# Minibinder mutations against the major tail protein

Target, the major tail protein: MATPGPKMLTDDNLRLVWVPTIANYHAPTVTELTAGIDLSCLITAADYALGATGDDSIADPAMCDSTNSSVPGRTTFEAAMNFFRFTDTLDDVAWTTFSGKGIHGYLVERLGHAVGVKAHEVTWKAADKVSVYEVITNTPQKLSPSTAGYVKFRQVFSPQSNIDERAVVAAP

Starting design, a 68-residue minibinder: SDMILVKINLPRDGLPPIIRYFLIEREGHRIVSLREISEDEYMRRLGEPGYRVVFVNDEEVAREILNN

The predicted pose of the binder on its target:
């Protein structure tokens, strides 16, 4: 393998969408993603958590082993982020969308594609690589206002079983 | 101006949900046009650039948007 190319930057390199319905979580369609709500400019950069946090450890060493050994078990995922509140109800999209606990849907994250433009401005296209997280909302958590800053709330999501961090976008 | 597609989805116990679609045009923060549209028009406009999407699943929020 030749020398690796440049590392991927984090700044302006993420698109996140909320999608109520996905037929195949391994292959969300361009139509499904386009019909969703873009969250990319509504989240704070701080305290963003979306992905695996660890695996269970299954310890079952042989009797003759001089050391403990284990194999990974079930993966634990975390989904939680802070959203800005907005004065105009039509701009206050996150608060309106995440109006209480028990709302089912999908978070879809795309990293990369910010060539010459911001990543959230790049349309969805077939063969885009994405991470798909089936979730149910927890009760949104009002955050205490600071003396200098914007009003926010923290949304925790309960991950479900239909998660594919290496999904590929399908044609419409 | 700011073009907004609104999908209202109000679940009902034991009945199909109420689903309504709207197209809203804003100048700044003032609504200059609000009209109900068909699902076909909503889906068609989603495929065009320049639209922002809002989901509403709370009756009180829906009433607030539609009465402005």

The site on the target combined hydrophobic and polar surfaces. In the starting model, binder I4, I24, I31 and I65 gathered around the target's helical L90, while binder R26, H29 and R52 made polar contacts at the neighbouring acids D88 and D91. Binder F55 lay against target W18, P20, G36 and I37, and binder L46 touched target A35.

All structures and changes in binding described here were computed, not measured. Each mutant was made from the best design so far and compared with it.

## 1. I19->V

I19->V, in the binder's second strand, was predicted to be tolerated. Neither residue made a lasting contact with the target, so removing a methyl group left the interface much as it was. The starting design remained the best so far.

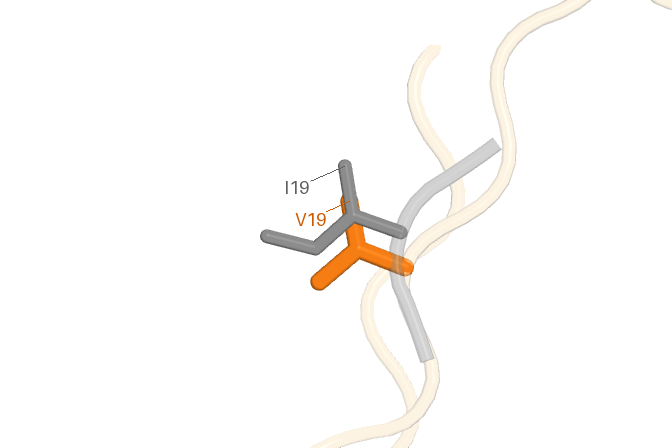
Binder I19->V, with the old side chain in gray and the new in orange; target residues, blue in the close-ups, are too distant to appear here. Throughout, dashed lines are the polar contacts of just the one model drawn; only those that persist from model to model count as bonds in the text.

## 2. R52->F

R52->F, in the fourth strand, gave a predicted loss. Arginine had formed a salt bridge with target D91 and a hydrogen bond to the backbone of target L90. Phenylalanine can supply neither, which probably explains the result, although the mutant could not be placed reliably on the target. R52 was kept.

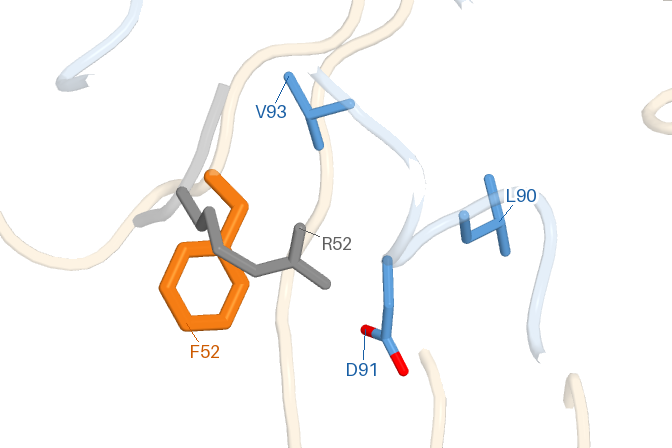
Binder R52->F beside target L90, D91 and V93.

## 3. R45->L

With R45->L, in the first helix, predicted affinity was essentially unchanged. Neither arginine nor leucine engaged the target consistently, so this charge seemed to matter little to the interface. The mutation was not retained.

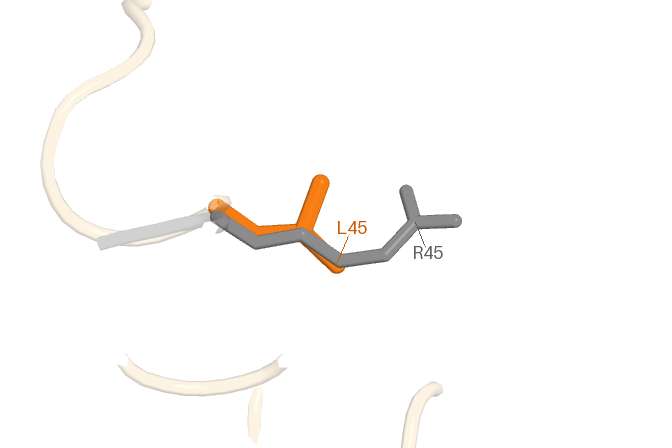
Binder R45->L, with no target residue near enough to show.

## 4. F55->I

F55->I, in the fourth strand, had no clear predicted effect. Phenylalanine had reached target W18, P20, G36 and I37. The smaller isoleucine held only P20 and I37, and binder N57 lost its hydrogen bond to target S99. Nonpolar contact with P20 and I37 may have been enough at this position. F55 stayed.

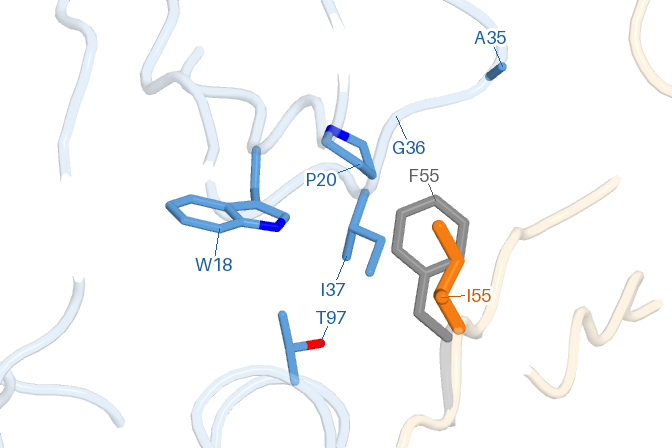
Binder F55->I among target W18, P20, G36 and I37.

## 5. G47->M

G47->M, in the first helix, produced a predicted gain. Glycine had made no stable contact, whereas methionine reached target T34. Binder L46 also came against T34, and binder V53 against target I37. A flexible, nonpolar side chain can cover a threonine's methyl group, and methionine also favors helix more than glycine does, so both effects may have contributed. This became the best design so far.

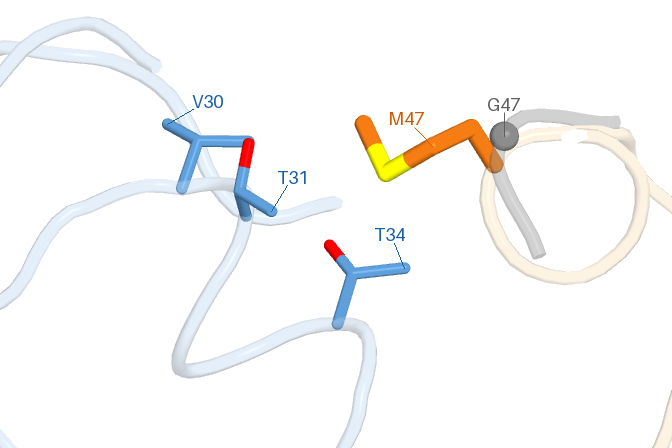
Binder G47->M facing target V30, T31 and T34.

## 6. L46->V

The predicted effect of L46->V, one residue earlier in that helix, was positive. Leucine had touched target T34 and A35, while valine touched only A35. A shorter side chain might have let the two helices sit together more comfortably, but the contacts alone did not explain the improvement. V46 was carried forward alongside M47.

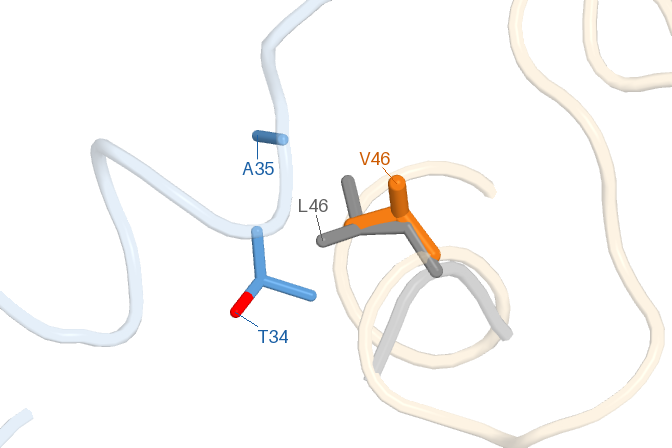
Binder L46->V next to target T34 and A35.

## 7. V6->P

V6->P, in the first strand, was predicted to be severely damaging. Valine had only grazed target L90, and the mutant's position on the target was uncertain. Proline lacks an amide hydrogen and restricts the backbone, so it probably disturbed the sheet that presented the binder's interface residues. V6 was kept.

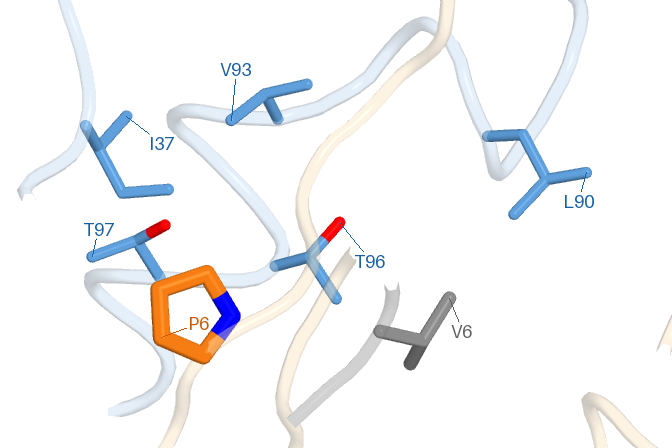
Binder V6->P, with the mutant superimposed on the earlier design's pose, near target I37, L90, V93, T96 and T97.

## 8. M47->K

Predicted affinity decreased sharply with M47->K. In the best design so far, methionine rested against target T31 and T34, but lysine kept only T31. Binder F55 also lost target G36, and binder N57 lost a hydrogen bond to the backbone of target T97. The two side chains are similar in length, which suggested that the charge was at fault: these threonines offer no opposite charge to offset its partial burial. M47 stayed.

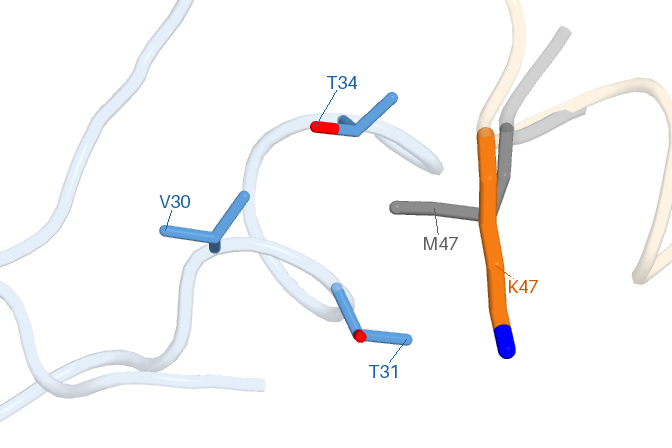
Binder M47->K against target V30, T31 and T34.

## 9. V53->L

V53->L, in the fourth strand, was predicted to be advantageous. Valine had touched target I37, and the longer leucine met target A35 instead. Binder M43 also gained contact with A35, and binder V46 with target T34. Leucine appeared to complete a nonpolar cluster around the small alanine. The design carrying V46, M47 and L53 became the best so far.

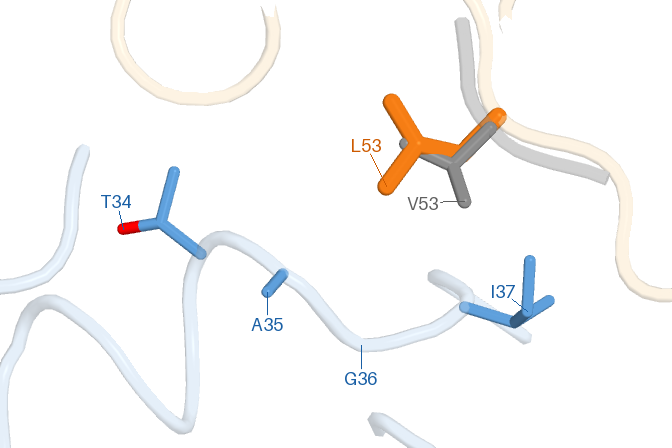
Binder V53->L beside target T34, A35, G36 and I37.

## 10. V6->I

V6->I brought neither a predicted gain nor a loss. Like valine, isoleucine only brushed target L90. Both are beta-branched and suit a strand, consistent with the idea that proline had harmed the backbone rather than a contact. The mutation was not carried forward.

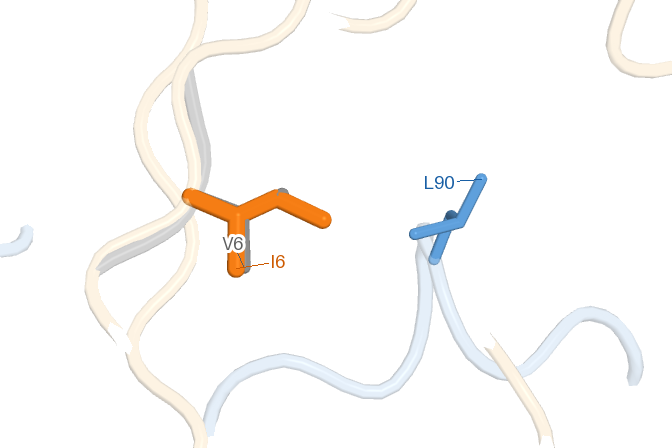
Binder V6->I near target L90.

## 11. R26->L

The R26->L mutant, altered in the second strand, was a poorer predicted binder. Arginine had formed salt bridges with target D88 and D91, whereas leucine leaned against target L90. That hydrophobic contact apparently could not make up for removing a positive charge from beside the acids. R26 was retained.

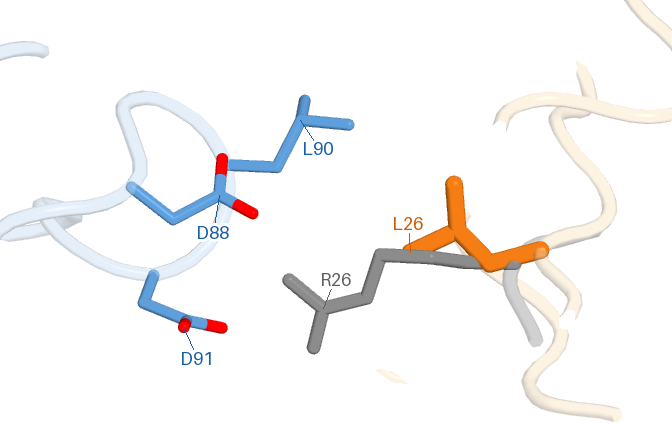
Binder R26->L with target D88, L90 and D91.

## 12. F55->Y

F55->Y caused a large predicted loss. By this stage phenylalanine touched target W18, P20, G36, I37 and T97, with a backbone hydrogen bond to T96. Tyrosine kept only I37. Binder M43 lost target A35, binder V61 lost target T96, and the backbone hydrogen bond between binder N57 and T96 disappeared. New contacts from binder V56 to T96 and from N57 to target S99 did not compensate.

Since the smaller isoleucine had been tolerated, the likely problem was the added hydroxyl, which may have been too long or too polar for this pocket. F55 was kept.

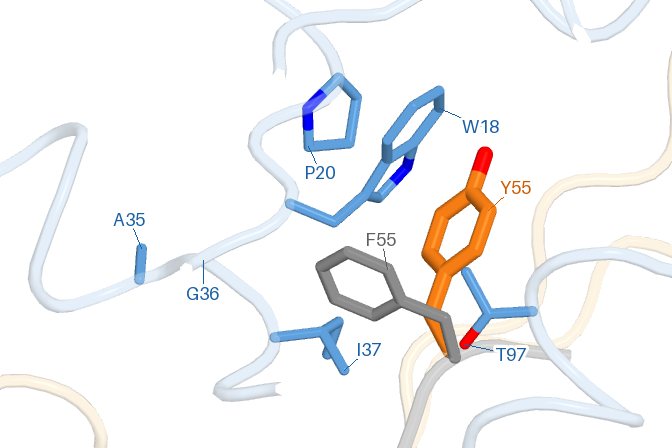
Binder F55->Y among target W18, P20, G36, I37 and T97.

## 13. E64->H

E64->H, in the second helix, left predicted binding about level. Glutamate had hydrogen-bonded to target T89, and histidine lay against the same residue. Threonine offers both a hydroxyl and a methyl group, so either kind of contact may have served. E64 stayed.

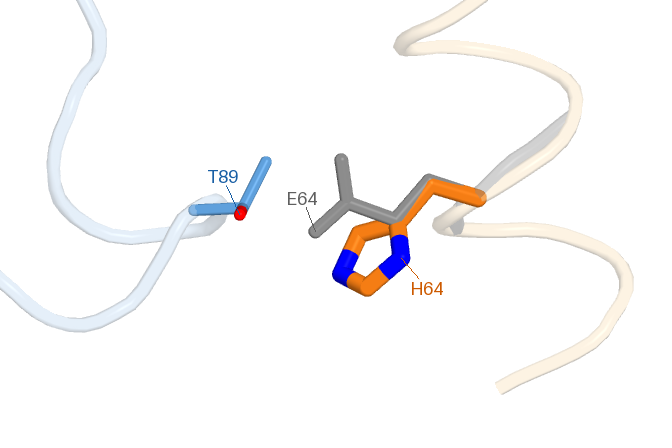
Binder E64->H beside target T89.

## 14. D58->N

For D58->N, in the loop after the fourth strand, the predicted effect was negative. Aspartate had been in marginal contact with target S99, and asparagine had no persistent partner. Binder F55 lost its contact with target T97 and its backbone hydrogen bond to T96, while binder M43 lost target A35. Binder V56 gained T96, and binder N57 gained a hydrogen bond to S99. The interface appeared to have shifted, though the contacts did not show why so small a change would move it. D58 was retained.

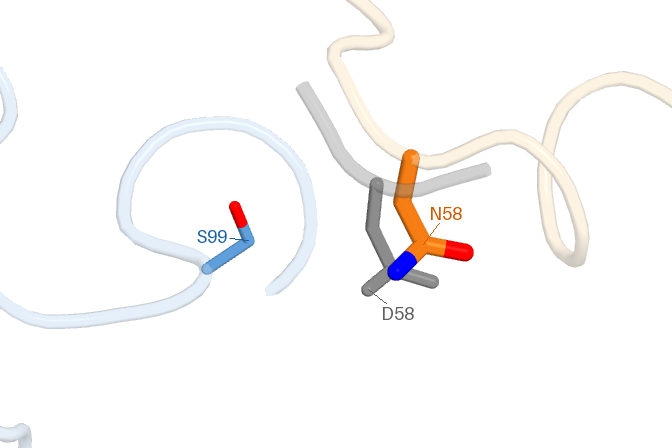
Binder D58->N near target S99.

## 15. D58->S

D58->S, at the same loop position, was predicted to be neutral. Serine skimmed target S99 just as aspartate had. Because serine is also uncharged, loss of charge alone was unlikely to explain the asparagine result, and local loop geometry may have mattered more. The best design so far was unchanged.

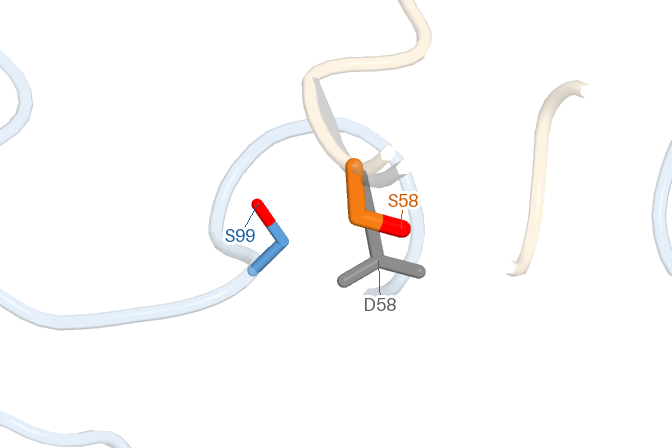
Binder D58->S near target S99.

## 16. F55->M

The F55->M mutant was about as good a predicted binder as the best design so far. Methionine gave up the ring's contacts with target W18, G36 and T97 but kept P20 and I37. The backbone hydrogen bond to target T96 persisted, another formed to T97, and binder N57 reached target I103. Like isoleucine and unlike tyrosine, methionine was nonpolar and stayed against P20, which may be what the pocket required. F55 was not replaced.

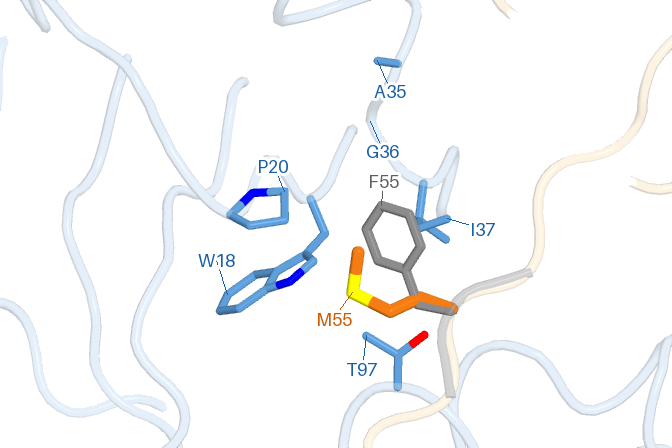
Binder F55->M among target W18, P20, G36, I37 and T97.

## 17. H29->K

H29->K, in the loop after the second strand, made little difference to predicted affinity. Histidine had hydrogen-bonded to target D88, which lysine only just reached. The bond may have been dispensable, or lysine's charge near the acids may have offset its loss. H29 stayed.

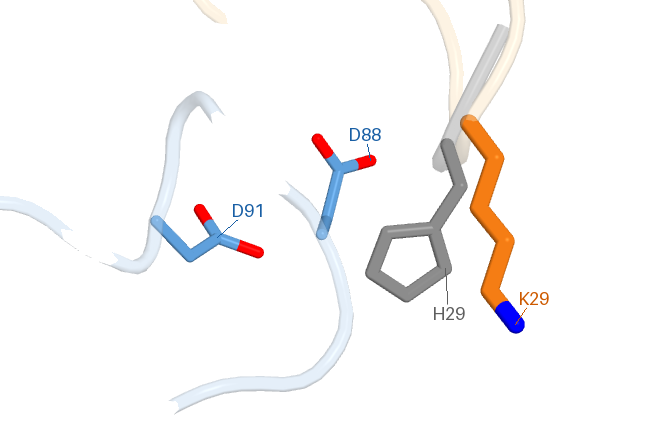
Binder H29->K facing target D88 and D91.

## 18. V61->E

V61->E, in the second helix, was predicted to be tolerated. Glutamate preserved valine's contact with target T96 and added a hydrogen bond to target W95. The cost of stripping water from a carboxylate may have cancelled the benefit of that bond. The mutation was not kept.

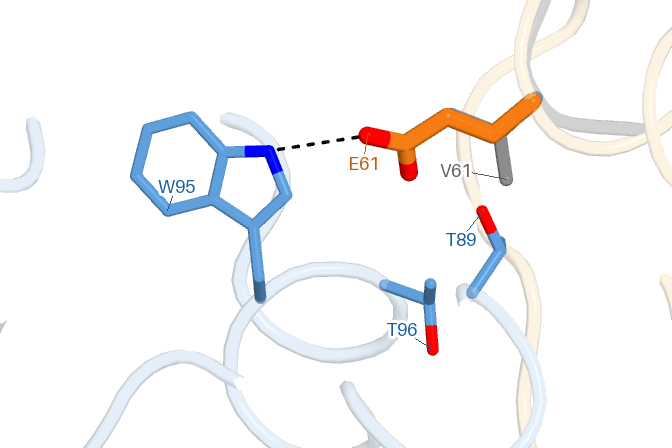
Binder V61->E with target T89, W95 and T96.

## The best design

Final sequence: SDMILVKINLPRDGLPPIIRYFLIEREGHRIVSLREISEDEYMRRVMEPGYRLVFVNDEEVAREILNN

The best design overall combined G47->M, L46->V and V53->L. It was a far better predicted binder than the starting design, and its interface was modelled with confidence.

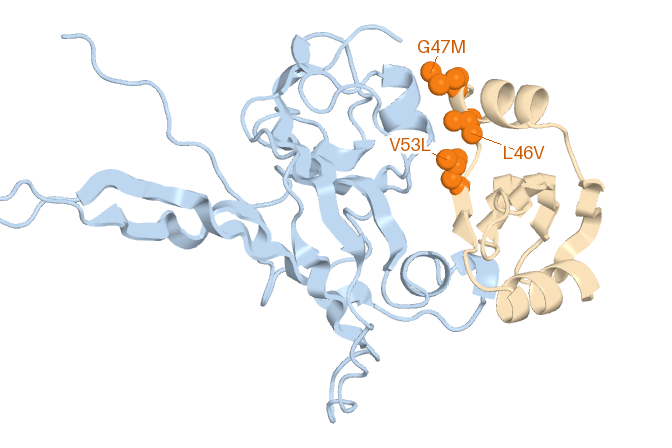
The final complex, with the target in pale blue, the binder in pale orange and the side chains that differ from the start as orange spheres.

## What the target wants

The predictions favored nonpolar side chains against the target helix bearing T31, T34 and A35, where all the retained mutations made contact. Methionine suited binder position 47, the compact valine position 46 and leucine position 53, with M43 joining them at A35.

At target D88 and D91, the models favored keeping binder R26 and R52, since a hydrophobic replacement at either was a predicted loss. Binder I4, I24, I31 and I65 surrounded target L90, although they were never varied. Binder position 55 called for a nonpolar residue against target P20 and I37, with phenylalanine, isoleucine and methionine all acceptable. Nearby, the backbone of F55 and the loop residue N57 supplied hydrogen bonds to the target's T96 to S99 stretch.

Binder positions 19, 29, 45, 61 and 64 each accepted the substitution tried, without a predicted gain. Besides removing the interface arginines, the predictions argued against asparagine at binder position 58 and, most strongly, against proline in the strand at 6, lysine at 47 and tyrosine at 55.